Scientist: The target is a bacterial glyoxalase: MNFEKLVPNIFYVDITDGLIMFVDCLGFTIGHDEIKSDQPFCVLEKDGLRINLFENEALAKEHSPEFRLVTKNIKEVYRKVSKSYPEFLHPNLKEITLRSWGAKEFALKDKQLGIIIQHW

The starting nanobody, numbered sequentially along its chain, is: QVQLQESGGGLVQAGGSLRLSCTTSGFISDILTLSWFRQAPGEEREFVGRIINKSGELRYADSVKGRFTISRDNAKNTFYLQMNSLKTEDTAVYYCAALAVGLKPRYWGQGTQVTVSS

A model of the two together, with the target as the first chain:
Amino acid sequence: MNFEKLVPNIFYVDITDGLIMFVDCLGFTIGHDEIKSDQPFCVLEKDGLRINLFENEALAKEHSPEFRLVTKNIKEVYRKVSKSYPEFLHPNLKEITLRSWGAKEFALKDKQLGIIIQHW
Amino acid sequence: QVQLQESGGGLVQAGGSLRLSCTTSGFISDILTLSWFRQAPGEEREFVGRIINKSGELRYADSVKGRFTISRDNAKNTFYLQMNSLKTEDTAVYYCAALAVGLKPRYWGQGTQVTVSS
Repeated sequence: MNFEKLVPNIFYVDITDGLIMFVDCLGFTIGHDEIKSDQPFCVLEKDGLRINLFENEALAKEHSPEFRLVTKNIKEVYRKVSKSYPEFLHPNLKEITLRSWGAKEFALKDKQLGIIIQHW
Repeated sequence: QVQLQESGGGLVQAGGSLRLSCTTSGFISDILTLSWFRQAPGEEREFVGRIINKSGELRYADSVKGRFTISRDNAKNTFYLQMNSLKTEDTAVYYCAALAVGLKPRYWGQGTQVTVSS
């Protein structure tokens, strides 16, 4: 049994908030684009990662996902977020913190989701 | 594609006011957000404020909240930054930016210099 990709679906009340997080802040690019359709949707891509982004109020209200983005460039990510997107710093982990298990991490939060930016 | 052009920068005394304008053109129906950023000499570009076109939702950096106001005039395709109670630390090149639908989603203006003297 073989799998080739894991592609999460992420739901926002307003898809623009997702584009601010993933495209503006995190540097994802838009691959497939139906943002202006009656059921707004796009595919986001970065570094071999894919995310499906949807505008759907009902599903957005039912789902509050959390996940990790592992990077070797955690200081660069932190500098960009703190200068250009400080509203995304999660109040409970808003500075790069060395964990007892060896990872350095800080957290992002928007209206919809949490993301741990992590370096091992 | 979207084009952005800032205007209204200049020299102003501390405590004074200045209004920046950003005129948008091209595929303006594709614009999702309009933002102001600034960059002081030797510093990284930093966020000042943003409007989400669909909802009208506004957001400001803490350093300018209460002093700066974003507005727009859709008939003129123009986006404004009203800067009141200016401080010397507000001295920077101010950039208008857009997030738009398409393959190249981020657009920047050329910048306008704001200098606040004591």

Colleague: The structures and binding effects here are model predictions, so experiments might show something different.

Scientist: Is the nanobody's P105L variant predicted to be the better binder?

Colleague: No, predicted worse. P105, in the CDR3 loop, rests against the target's V23. Leucine is also hydrophobic, but it is bulkier and lacks proline's backbone restraint, so it may fit less well. The variant has no reliable modelled placement on the target, which leaves the cause uncertain.

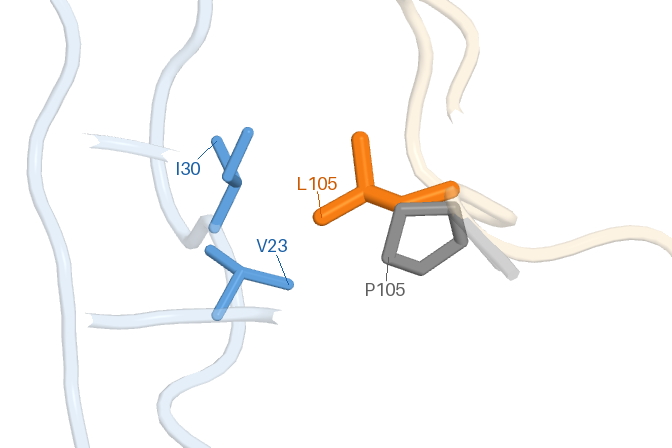
P105L beside target V23 and I30, with the old side chain in gray, the new one in orange and target residues in blue. Dashes in these pictures mark polar contacts in a single prediction; some don't hold up in repeat predictions, and the text doesn't count them.

Scientist: Would R50S, in CDR2, tighten or loosen the grip on the target?

Colleague: Loosen it greatly, by the prediction. R50 lies against the target's I20 and forms a salt bridge with its E87. Serine has neither the reach nor the charge for that, which may be why no dependable complex emerges.

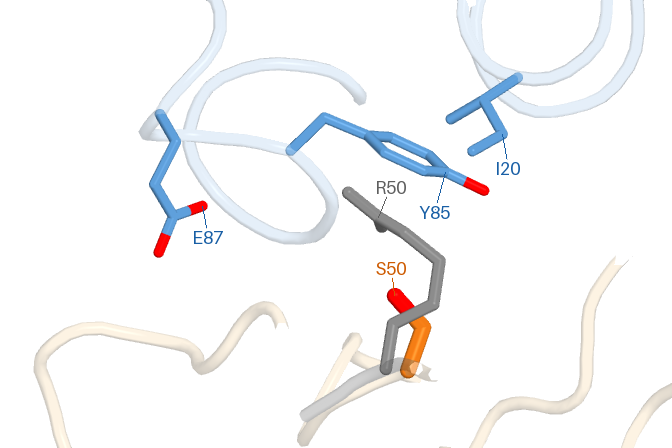
R50S with target I20, Y85 and E87.

Scientist: Would I52T, K54R and P105L together strengthen the grip?

Colleague: No, they are predicted to weaken it. In CDR2, I52 covers the target's T16 and I20, while K54 pairs with its E55. Threonine offers less hydrophobic surface, though arginine keeps the charge. The binding arrangement is unresolved, and since P105L is unfavorable alone, neither CDR2 substitution can be judged.

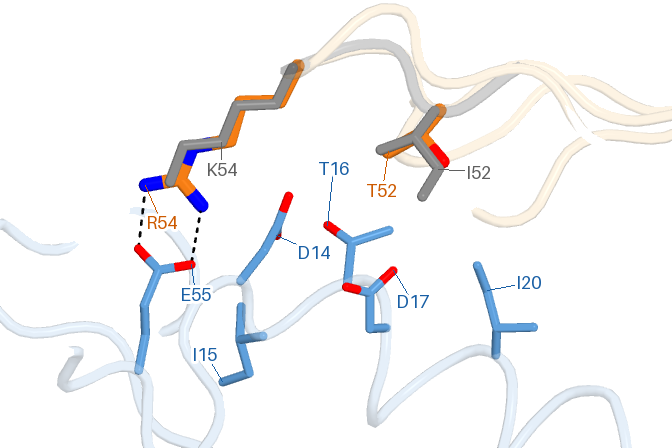
I52T and K54R near target D14, T16, I20 and E55.

Scientist: Is the effect of L103I on affinity positive, negative, or null?

Colleague: Roughly null, as computed. L103, in CDR3, only grazes the target's I30, and isoleucine makes no lasting contact, so there seems little to gain or lose by reshaping this hydrophobic side chain. The starting design remains the running best.

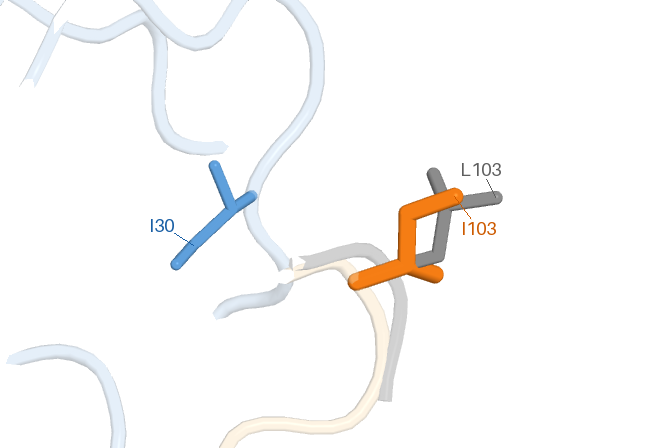
L103I beside target I30.

Scientist: Is the variant with R50Q, L99K and R106Q predicted to bind better?

Colleague: No, predicted far worse. The glutamines remove the charges that pair R50 with the target's E87 and CDR3's R106 with its D24. Lysine puts a charge where L99, also in CDR3, nestles against target L19, I20 and D24. Any of these could hurt, and there is no trustworthy structure to distinguish them.

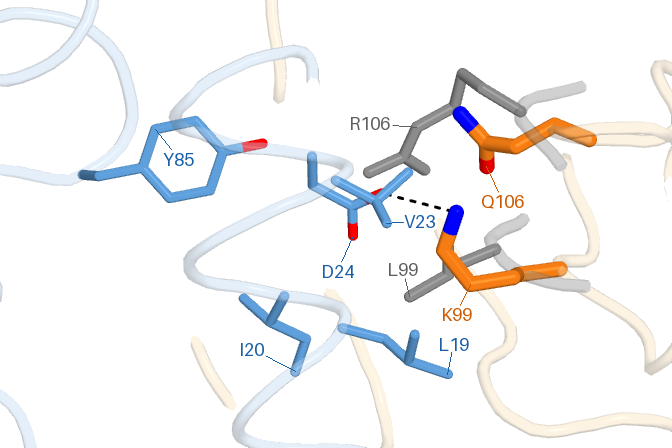
L99K and R106Q with target L19, I20, V23, D24 and Y85.

Scientist: Would V101T tighten or loosen the grip?

Colleague: Tighten it, in the prediction, and this variant becomes the running best. At this CDR3 position, threonine sits against the target's I35 and K36 just as valine does, while framework E46 loses its contact with target K83. A similar shape with a hydroxyl may suit a partly polar spot, but the contacts themselves don't explain the gain.

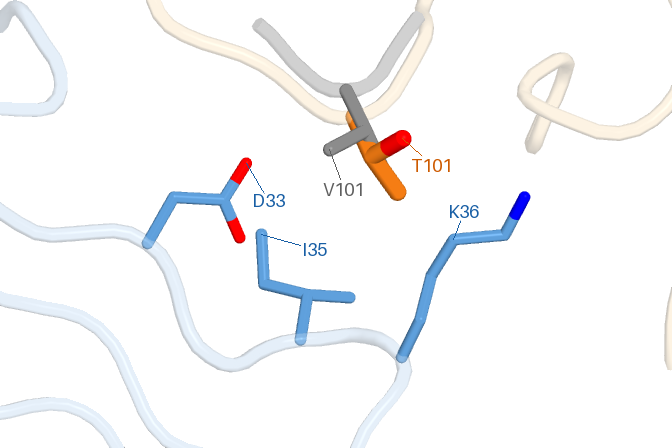
V101T with target D33, I35 and K36.

Scientist: Would adding L99K alone strengthen binding?

Colleague: No, it weakens the modelled grip. Lysine gains a salt bridge to the target's D24 but gives up leucine's contacts with L19 and I20, and the nanobody shifts. Its L32 now meets target L19, and its R50 leaves target I20 for S84 and Y85. Its R45 loses a backbone hydrogen bond to target S84, and its I52 leaves target T16. Covering the hydrophobic patch on that helix seems worth more than the new charge pair.

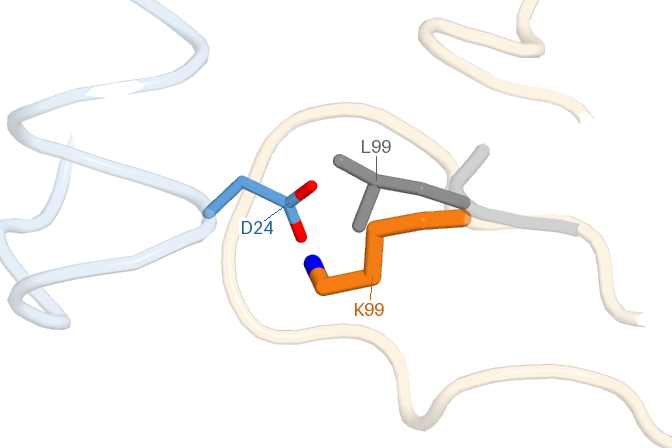
L99K beside target D24, with the old binder laid onto the new pose.

Scientist: Is the combined effect of S29G, E57D and R106Y positive, negative, or null?

Colleague: Strongly negative for predicted affinity. S29, in CDR1, only brushes the target's K36. E57, in CDR2, pairs with target K111 while sitting near the like-charged D17, and aspartate has less reach. Tyrosine cannot replace R106's salt bridge to target D24. The variant's placement is uncertain, so these are only possible causes.

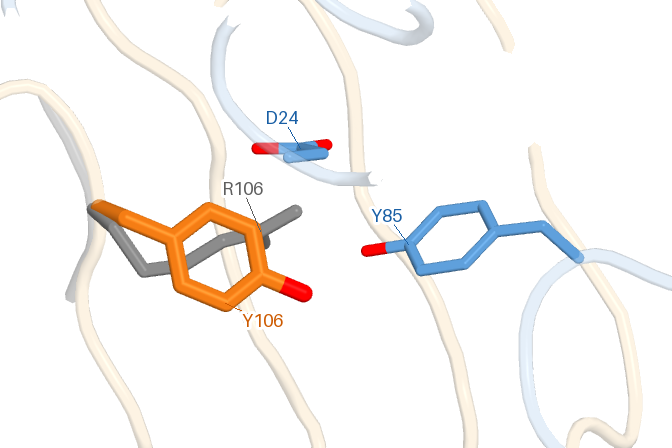
R106Y with target D24 and Y85.

Scientist: Do D30E, R50W and P105F make a better predicted binder?

Colleague: No, predicted far worse, with no convincing bound arrangement. D30, in CDR1, pairs with the target's K36, and glutamate keeps that charge on a longer arm. Tryptophan forfeits R50's salt bridge to target E87, and phenylalanine brings a large ring where P105 meets target V23 and I30. Lost charge and crowding are both plausible.

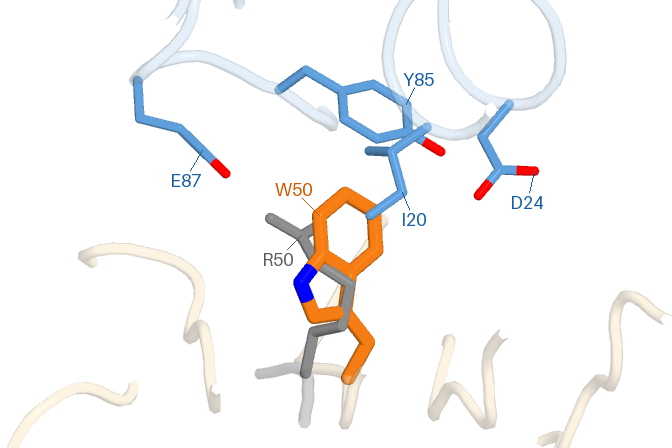
R50W with target I20, D24, Y85 and E87.

Scientist: Would S29T, D30S and R106Y tighten or loosen the hold?

Colleague: They are expected to loosen it sharply. S29 has only a glancing contact, but D30S and R106Y remove the charges facing the target's K36 and D24. That suggests these salt bridges matter, although the complex is too uncertain to show what the new residues do.

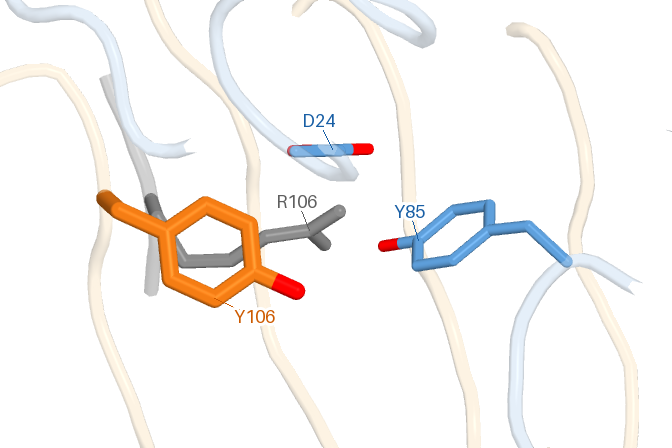
R106Y next to target D24 and Y85.

Scientist: Would D30N, K54R and P105L strengthen the grip?

Colleague: No, the computed grip is much weaker. Neutral N30 hardly reaches the target's K36, so that salt bridge is gone. R54 keeps the pairing with target E55 and adds D14, while L105 touches target V23 and I30 as proline does. The lost charge and the leucine are the likelier culprits, but this trial doesn't separate them.

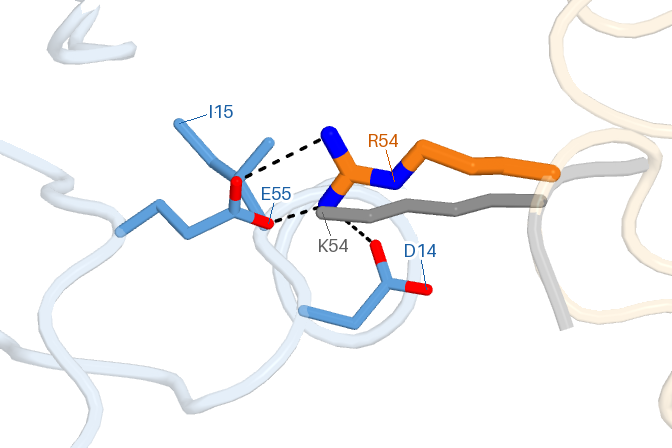
K54R with target D14, I15 and E55.

Scientist: Is the effect of T101V, L103R and P105L positive, negative, or null?

Colleague: Very negative, as modelled. The restored valine still meets the target's I35 and K36, and L105 its V23 and I30. R103 holds no stable contact, and the binder's L99 slips off target I20. The trial undoes a favorable substitution and repeats an unfavorable one, so it says little about R103.

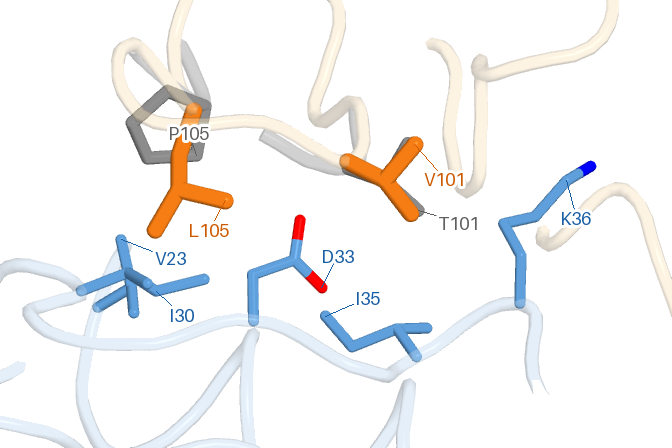
T101V and P105L with target V23, I30, D33, I35 and K36.

Scientist: Is the R50G variant predicted to be the better binder?

Colleague: No, predicted far worse. Without a side chain, position 50 loses the target's I20 and E87. The losses spread: framework F37 leaves target S84, framework F47 loses its backbone hydrogen bond with target K83, and CDR3's L99 leaves target I20. Together with R50S, this suggests that arginine anchors the surrounding interface.

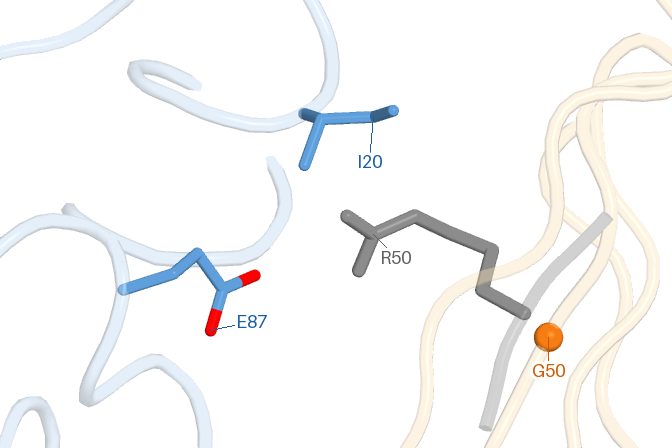
R50G with target I20 and E87.

Scientist: Would D30Y, E57L and G102H tighten or loosen the grip?

Colleague: Loosen it a great deal, the prediction says. Tyrosine and leucine remove the acids that pair with the target's K36 and K111. G102, in CDR3, hydrogen bonds through its backbone to target D33, and histidine might obstruct that close approach. No credible placement is available to check this.

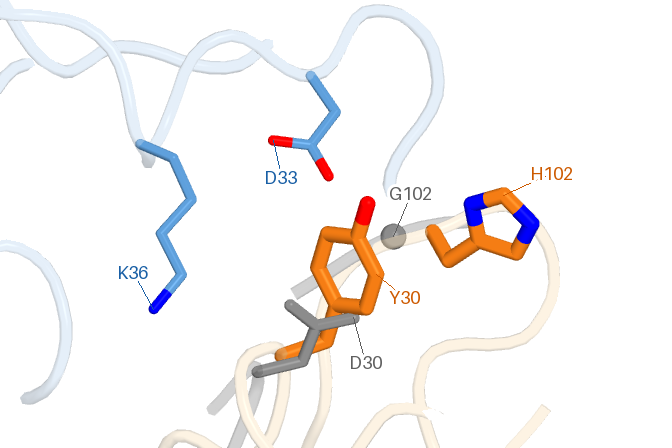
G102H and D30Y with target D33 and K36.

Scientist: Would L32Y, in CDR1, strengthen binding?

Colleague: No, it is predicted to weaken it. Leucine only skims the target's T16 and L19, whereas tyrosine presses against its L19 and I35. However, the binder's T101 loses target I35, and its G102 loses the hydrogen bond to target D33. The larger ring appears to make its contacts at CDR3's expense.

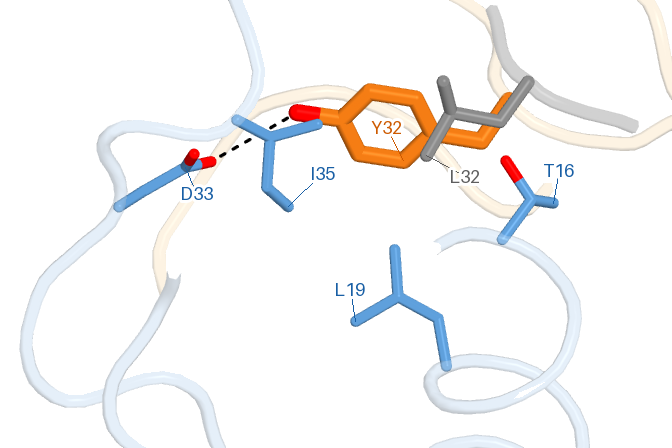
L32Y with target T16, L19, D33 and I35.

Scientist: Is the effect of K54E, R59G and P105Q positive, negative, or null?

Colleague: Heavily negative for computed affinity. In CDR2, K54E reverses the charge facing the target's E55 and loses that salt bridge, while R59G removes the side chain lying against its E87. Q105 hydrogen bonds to the backbone of target G27 and touches T29, and the binder's K104 and R106 gain contacts too. Yet its L99 leaves target I20 and D24, and its F47 loses the bond to target K83. The gains apparently fail to compensate.

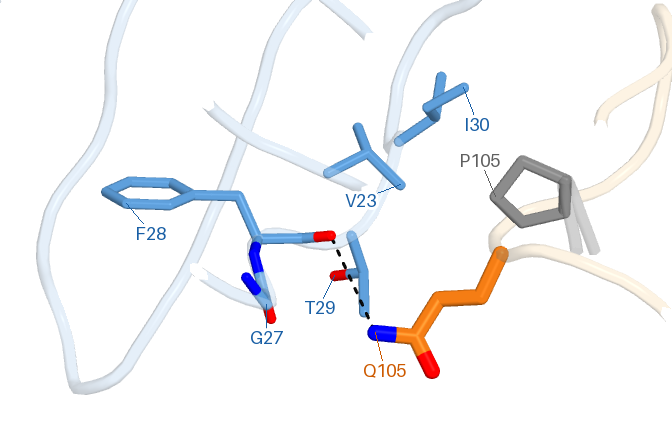
P105Q with target V23, G27, F28, T29 and I30.

Scientist: Is L103R alone predicted to give a better binder?

Colleague: Yes, predicted better, so it joins V101T in the running best. Leucine lightly brushes the target's I30 and G31, and arginine has no persistent partner, though the binder's R106 gains a hydrogen bond to target Y85. A charged side chain may suit this peripheral position, but its own contacts don't account for the result.

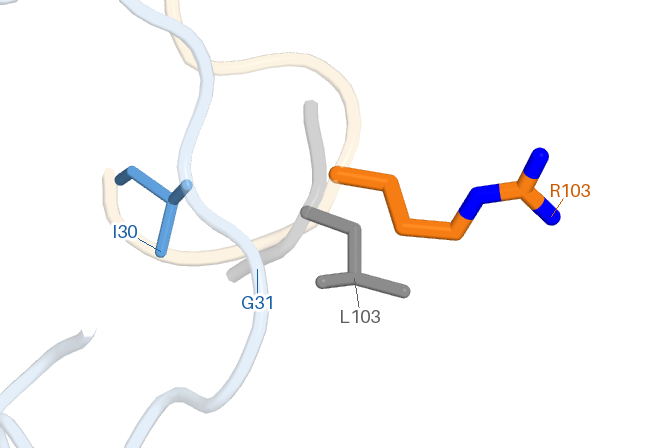
L103R near target I30 and G31.

Scientist: Would K54R, P105G and R106K tighten or loosen the grip?

Colleague: Tighten it, as modelled, and all three are carried forward. R54 bridges to the target's D14 as well as E55, plausibly because arginine's broad charged group can span them. G105 gives up target V23 and just grazes I30. K106 trades arginine's salt bridge to target D24 and hydrogen bond to Y85 for contact with D24 and a hydrogen bond to its backbone, near the target's like-charged K80. Framework F37 gains target Y85. The credit belongs to the set.

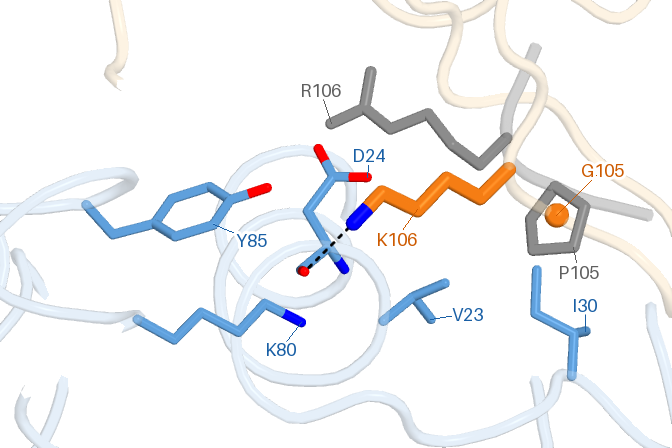
R106K and P105G with target V23, D24, I30, K80 and Y85.

Scientist: Which design is best overall?

Colleague: The one carrying K54R, V101T, L103R, P105G and R106K: QVQLQESGGGLVQAGGSLRLSCTTSGFISDILTLSWFRQAPGEEREFVGRIINRSGELRYADSVKGRFTISRDNAKNTFYLQMNSLKTEDTAVYYCAALATGRKGKYWGQGTQVTVSS

It is predicted to bind far better than the start, with a confidently modelled interface. In this complex, its R103 lies against the target's T29 and forms a salt bridge with target E45.

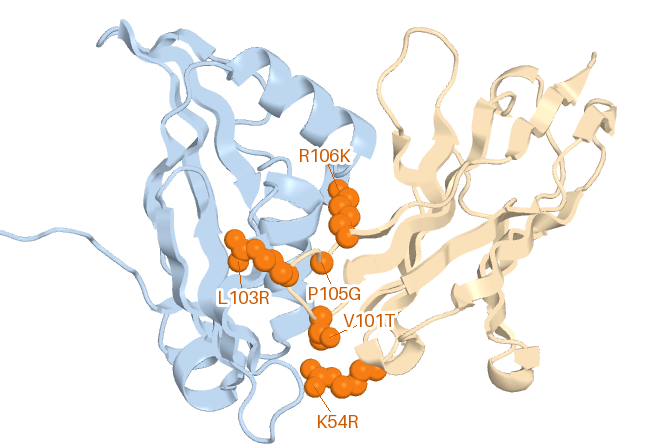
The whole final complex, with the target in pale blue, the binder in pale orange and side chains that differ from the start as orange spheres.

Scientist: So what does this target want from a binder?

Colleague: The predictions favor arginine at binder position 50, spanning the target's I20 and E87, and a hydrophobic leucine at 99, covering the helix around target L19 and I20. Single substitutions support both, as they do threonine over valine at 101 and arginine over leucine at 103. Framework F37, R45 and F47 hold the target's K83 to Y85 stretch, though no trial substitutes them.

With less certainty, because these substitutions come in groups, the predictions favor matching charges: an acid at 30 for target K36, another at 57 for target K111, a positive side chain at 54 for target D14 and E55, and another at 106 beside target D24. They also favor keeping glycine at 102, next to target D33.

They disfavor shortening R50, putting lysine at 99, and adding bulk at 32 or 105, where glycine is accepted at 105 in combination. New contacts are not expected to help when they displace the ones that already hold the interface together.